Target, the transcriptional coactivator p15 (PC4) C-terminal domain-containing protein from Lacibacter: MSSNSFHIMVETKTKGKFRMEVEHYYSSAQVERFKIKGKNDRYILMEKRLDLKRQPWKVTKVDINTSNYQEAAMALRDMQDAIDSYLNQKGNKKEP

Starting nanobody (VHH) binder, numbered sequentially along the chain: EVQLVESGGGLVQAGGSLRLSCVASGIDVEEEILAWYRQPPGNERDWVATIIDEVTLYADSVKGRFTVSRDNAKNTLYLQMNSLEPEDTATYYCWDLDDLIWGQGTLVTVSS

The two are predicted to dock like this:
């Protein structure tokens, strides 16, 4: 199996920290797609457009079991930031 | 400066429909996480719906009756409310998650 999965630490303003498994399941010149795994086979899908400079992230599916969707929506931005931080650390070690 | 201005509230009979508007300035509605909340008289503010990019989420009590949408050209968020019930009576607010800003609210009264 390829090493397409990694963990991120999501820190929210209201619920503290939690660790999530992320699968990088698609990559092309224009877009990368991620599955952030939740409980009970539920998940969130996001894509990052590589050809956009502004607002490259799009949330394409939210399938999670929560009673507070506003708080869950705040966590989506934190997940994007955490994935960006993970990818930037990898990218910064491969300068031309 | 970010501002959100709700409008479209009013008195409507049960079973009727109403469309609320939230006009934004200082942000682009297509780029933000936006939500509708409502506060029934004498009660706490309850979540109604959220729109995130291509995803819409709804409270169980409004699923199938309410639809959130955007008009990016008018920089406006909408809440289409159908099959209204007296329990939908509340002041409705729009909310910008990224800037933590509320609108001033618009009152919806549903008569039996």
């Amino acid at each position: 199996m390829s090493s397409n999965s990694f963990h991120i630490m999501v820190e929210t303003k209201t619920k503290g920290k939690f660790r999530m498994e992320v699968e990088h399941y698609y990559s092309s010149a224009q877009v990368e797609r991620f599955k952030i795994k939740g409980k009970n086979d539920r998940y969130i899908l996001m894509e990052k457009r590589l050809d956009l400079k502004r607002q490259p992230w799009k949330v394409t599916k939210v399938d999670i079991n929560t009673s507070n969707y506003q708080e869950a929506a705040m966590a989506l931005r934190d997940m994007q930031d955490a994935i960006d931080s993970y990818l930037n650390q990898k990218g910064n070690k491969k300068e031309p | 400066e970010v501002q959100l201005v709700e409008s479209g509230g009013g008195l409507v009979q049960a079973g009727g429909s109403l469309r609320l508007s939230c006009v934004a300035s200082g942000i682009d509605v297509e780029e933000e996480i936006l939500a509708w909340y409502r506060q029934p008289p004498g009660n706490e503010r309850d979540w109604v719906a959220t729109i995130i990019d291509e995803v819409t989420l709804y409270a169980d009590s409004v699923k199938g009756r309410f639809t959130v949408s955007r008009d990016n050209a008018k920089n406006t968020l909408y809440l289409q409310m159908n099959s209204l019930e007296p329990e939908d009576t509340a002041t409705y607010y729009c909310w910008d998650l990224d800037d933590l800003i509320w609108g001033q609210g618009t009152l919806v009264t549903v008569s039996s």

All structures and binding outcomes below were computed from modeled interfaces rather than measured.

## Candidate 1

The binder was changed by E31→I + L97→F, and binding was predicted to be impaired relative to the starting design. Both mutations, in CDR1 and CDR3 respectively, added hydrophobic surface. Neither design could be placed reliably on the target, so contacts could not explain the loss.

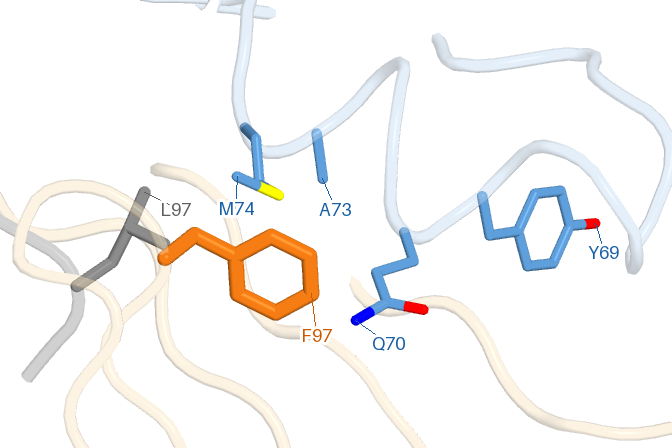
L97→F is shown with the old side chain in gray, the new one in orange, and target Y69, Q70, A73 and M74 in blue. Dashes in these pictures mark polar contacts in a single prediction; the text goes by what most predictions agree on, which may be fewer bonds.

## Candidate 2

For the binder carrying E32→D + D53→W, predicted association was disfavored relative to the running best, still the starting design. An acidic CDR1 side chain was shortened, and one in CDR2 gave way to a bulky indole. The binding mode remained uncertain.

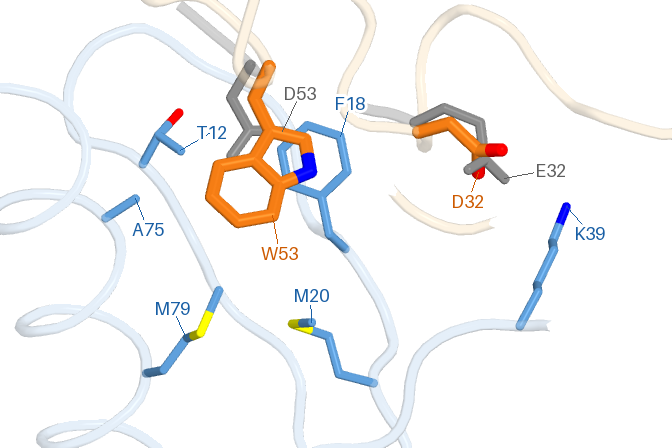
E32→D + D53→W is shown with target T12, F18, M20, K39, A75 and M79, the old binder overlaid on the new pose.

## Candidate 3

L57→R + L97→D was predicted to be detrimental to binding. Leucines in CDR2 and CDR3 became charged residues, which are costly to bury without a partner, but there was no dependable complex against which to check that explanation.

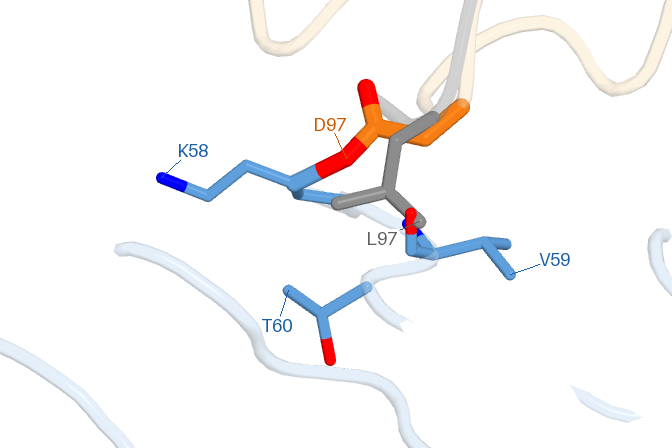
L97→D is shown with target K58, V59 and T60, the old binder overlaid on the new pose.

## Candidate 4

The computed affinity conferred by V55→I + D98→E trailed that of the running best. These CDR2 and CDR3 side chains each gained a carbon while keeping their chemical character. No trustworthy contacts emerged to account for the decline.

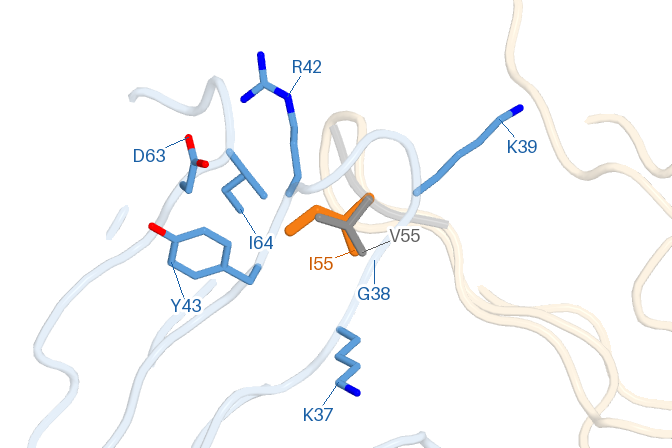
V55→I is shown with target K37, K39, R42, Y43, D63 and I64, the old binder overlaid on the new pose.

## Candidate 5

When V55→L + D98→Y was modeled, the complex was destabilized. The pair enlarged an aliphatic CDR2 residue and exchanged a CDR3 charge for an aromatic ring. The binder's placement was again unresolved, and the starting design was kept.

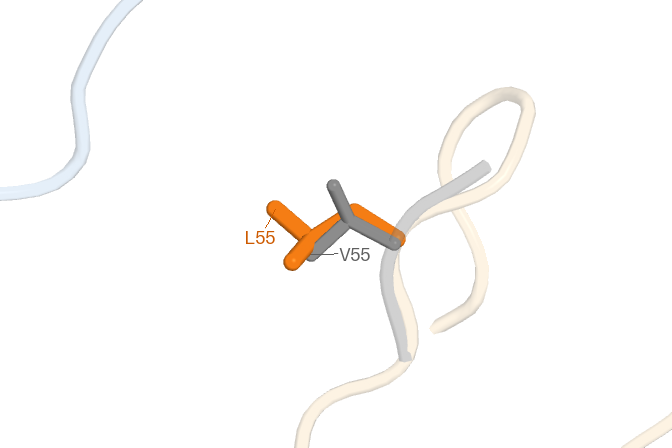
V55→L is shown with the old binder overlaid on the new pose and no target residue near enough to draw.

## Candidate 6

With D28→I + V29→I, predicted binding came out far stronger than for the running best. The binder now adopted a well-defined pose, yet its I28 only grazed target R54 and its I29 made no persistent contact. Direct contacts therefore did not explain the gain; the isoleucines may instead have altered the shape of CDR1. Both were carried forward.

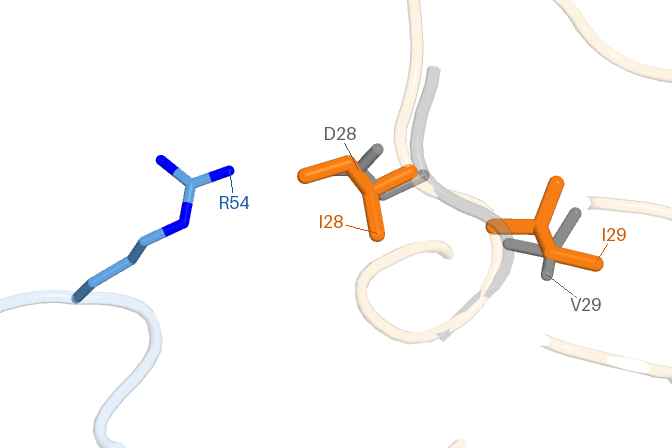
D28→I + V29→I is shown with target R54.

## Candidate 7

The binder was changed by T50→N + L57→V, and a large impairment of binding was predicted. In the running best, CDR2 residue T50 rested against target A73, and binder L57 against target V62 and Y69. The candidate had no reliable placement, suggesting that a more polar amide, a shorter aliphatic side chain, or both suited this nonpolar surface poorly.

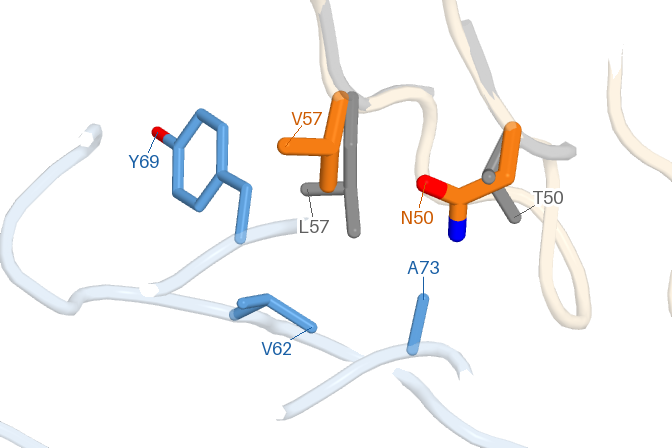
T50→N + L57→V is shown with target V62, Y69 and A73, the candidate overlaid on the earlier pose.

## Candidate 8

For the binder carrying E31→Y + L97→Q, predicted association was strongly favored over the running best. In CDR1, E31 had formed a salt bridge with target R54 and backbone hydrogen bonds to target Q55 and R77. Y31 kept only the R77 bond and lay against both R54 and Q55, whose long side chains can accommodate an aromatic ring.

In CDR3, Q97 preserved the leucine's packing with target M74 and added a hydrogen bond to the backbone of target A73. Binder W95 also gained contact with M74. Either mutation could have driven the improvement, and both were carried forward.

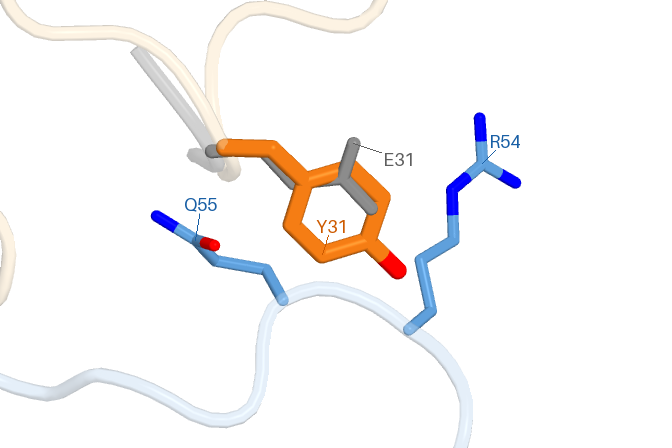
E31→Y is shown with target R54 and Q55.

## Candidate 9

I33→Q + L57→F was predicted to be highly detrimental to binding. CDR1 position 33 traded packing against target L76 and R77 for a hydrogen bond to the backbone of target A73. Binder F57 kept target V62 but left Y69 for A73 and L76.

Elsewhere, binder D60 and Q97 lost their hydrogen bonds to target T66 and A73, respectively, and binder W95 lost target M74. The new contacts apparently could not offset this wider disruption.

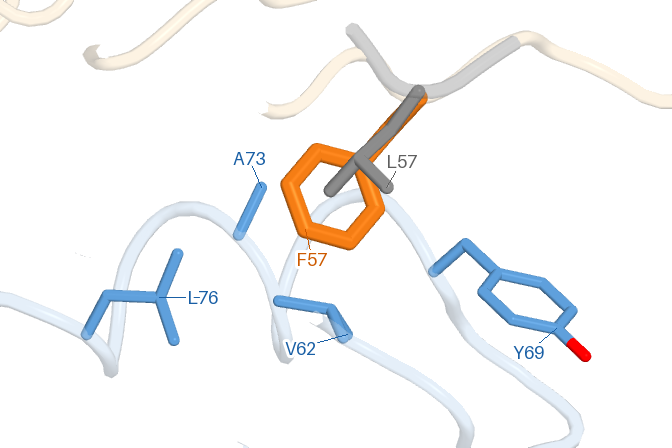
L57→F is shown with target V62, Y69, A73 and L76.

## Candidate 10

The computed affinity conferred by L34→M + I52→V exceeded that of the running best. CDR1 position 34 had no lasting contact with the target before or after. In CDR2, the smaller V52 stayed against target V59 but no longer reached L76. These contacts did not account for the gain, which might have reflected better packing within the binder. Both mutations joined the running best.

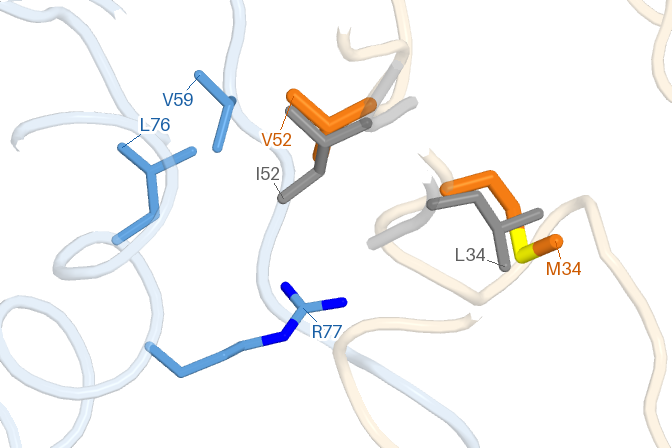
L34→M + I52→V is shown with target V59, L76 and R77.

## Candidate 11

When I28→Q + L57→F was modeled, the complex was greatly destabilized. Binder Q28 turned a glancing contact with target R54 into a hydrogen bond, and binder F57 added target A73 and L76 to V62 and Y69. Binder Q97 also gained a hydrogen bond to the backbone of target M74.

However, binder I33, V55 and D60 lost their contacts with target L76, T60 and T66, respectively. Both F57 candidates lost the T66 hydrogen bond, suggesting that the ring's bulk displaced other parts of the interface.

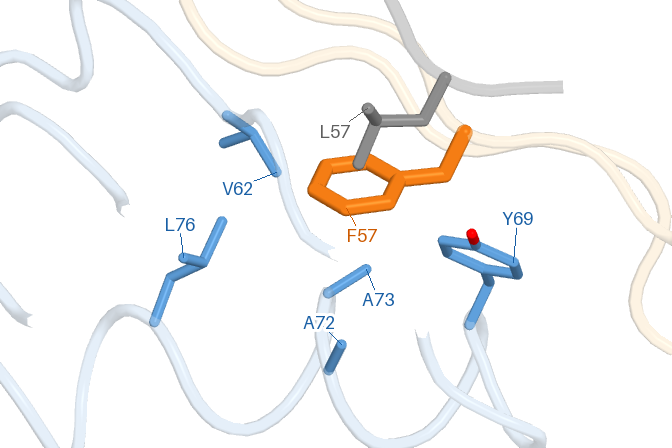
L57→F is shown with target V62, Y69, A72, A73 and L76.

## Candidate 12

With V52→T + D53→A, predicted binding came out far weaker than for the running best. Binder V52 had contacted target V59, while binder D53 lay against target K58 and hydrogen-bonded to the V59 backbone. The pose became uncertain, plausibly because a hydroxyl at a nonpolar contact, the missing carboxylate, or both loosened CDR2 from this target strand.

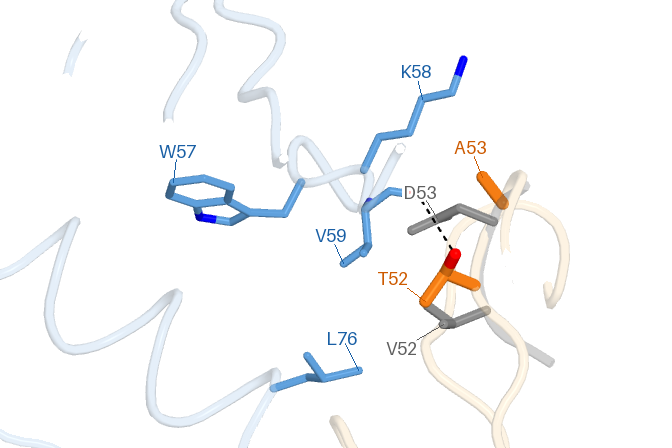
V52→T + D53→A is shown with target W57, K58, V59 and L76.

## Candidate 13

The binder was changed by L57→Y + D98→S, and the predicted result was severely impaired binding. Binder L57 had fitted against target V62 and Y69, and binder D98 had formed a salt bridge with target R77. No dependable pose remained. Tyrosine may have crowded the first site, while neutral serine could not pair with the charge at the second.

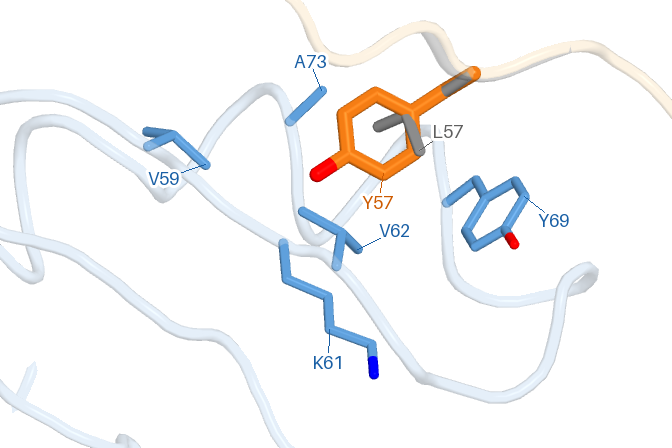
L57→Y is shown with target V59, K61, V62, Y69 and A73, the candidate overlaid on the earlier pose.

## Candidate 14

For the binder carrying V55→T + Y58→W, predicted association was disfavored relative to the running best. In CDR2, V55 had lain along the target strand from V59 to V62. T55 hydrogen-bonded to the V59 backbone but packed only against V62. Binder position 58 merely brushed target Y69 with either ring, so reduced packing at position 55 seemed the likelier cause.

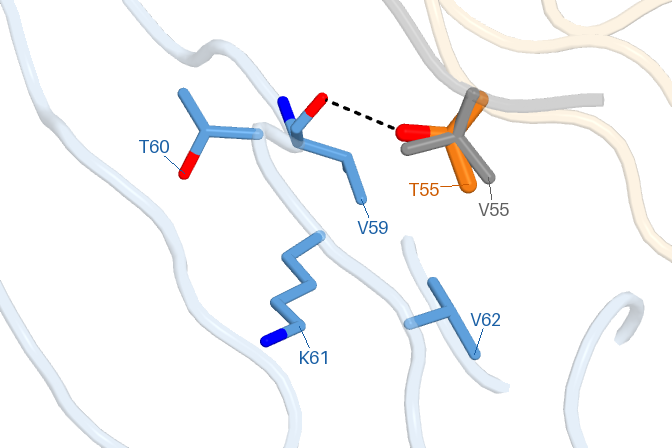
V55→T is shown with target V59, T60, K61 and V62.

## Candidate 15

L57→V + D98→S was expected to be strongly detrimental to binding. The binder could no longer be positioned with confidence. Valine may have been too short to span target V62 and Y69 as leucine had, and serine removed the charge that had paired with target R77.

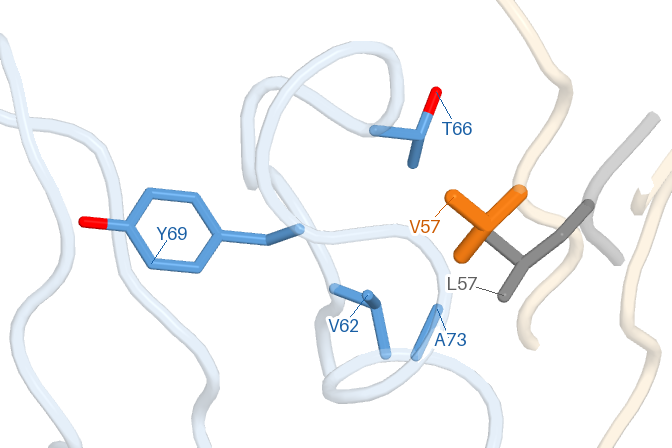
L57→V is shown with target V62, T66, Y69 and A73.

## Candidate 16

The computed affinity conferred by I28→L + D98→K fell far below that of the running best. Binder I28 had only a marginal contact with target R54, whereas binder D98 had a salt bridge with target R77. Repulsion between the new lysine and R77 was a plausible cause, although the candidate gave no reliable complex to confirm it.

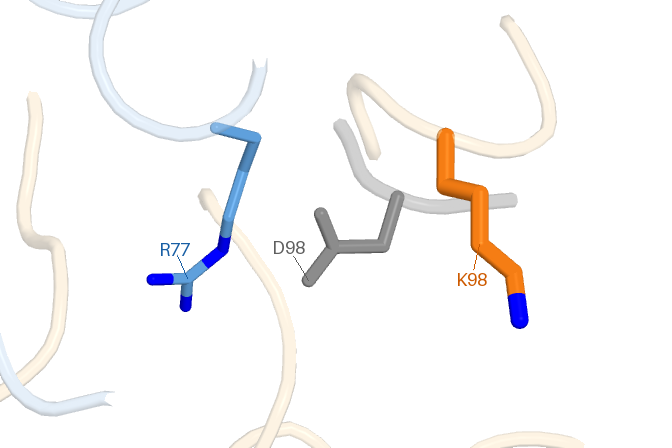
D98→K is shown with target R77.

## Candidate 17

When W95→M + Q97→F was modeled, the complex was greatly destabilized. In CDR3, M95 did not maintain the tryptophan's packing with target M74. Binder F97 touched target A73 and M74 but lacked the glutamine's hydrogen bond to the A73 backbone. In the binder framework, Y37 gained packing with target Q70, while D60 lost its bond to target T66. The losses apparently outweighed the new packing.

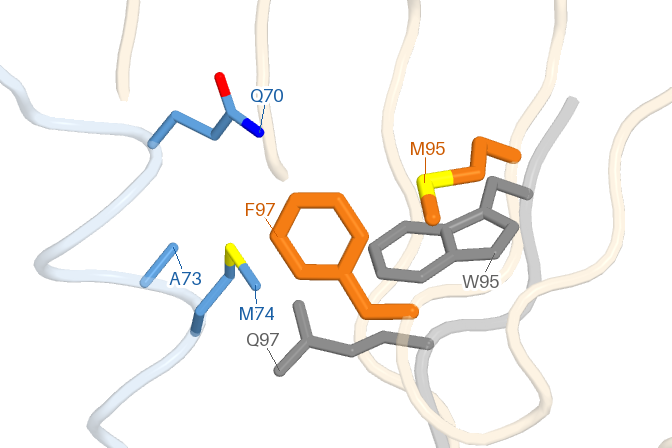
W95→M + Q97→F is shown with target Q70, A73 and M74.

## Design and target preferences

The overall best was candidate 10, carrying D28→I + V29→I + E31→Y + L34→M + I52→V + L97→Q. It had a confidently modeled interface and was predicted to bind far better than the starting design.

Final sequence: EVQLVESGGGLVQAGGSLRLSCVASGIIIEYEIMAWYRQPPGNERDWVATIVDEVTLYADSVKGRFTVSRDNAKNTLYLQMNSLEPEDTATYYCWDQDDLIWGQGTLVTVSS

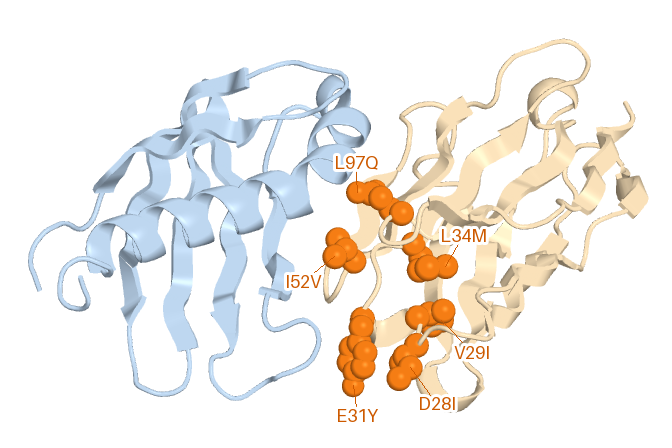
The whole final complex is shown with the target in pale blue, the binder in pale orange, and side chains differing from the start as orange spheres.

Along the target strand from K58 to V62, the predictions favored compact hydrophobic binder residues, V52 and V55, with D53 hydrogen-bonding to the target backbone. Leucine suited binder position 57, spanning target V62 and Y69. Against the target loop at R54 and Q55, the favored binder presented an aromatic Y31.

On the target's helical surface, the predictions favored packing combined with specific polar partners. Binder I33 packed with target L76 and R77, W47 with target Y69 and Q70, T50 with target A73, and W95 with target M74. Binder Y37, D60 and Q97 hydrogen-bonded to target Q70, T66 and the A73 backbone, respectively, and the acidic D98 paired with target R77. Binder I28, I29 and M34 accompanied predicted gains despite little or no direct contact.

Because mutations came in pairs, individual effects remained inferences. Within that limit, the predictions argued against aromatic, shorter or charged residues at binder position 57, replacing D53, W95 or D98, phenylalanine at 97, and greater polarity at 33, 50, 52 or 55. They also disfavored new local contacts that came at the cost of established ones elsewhere in the interface.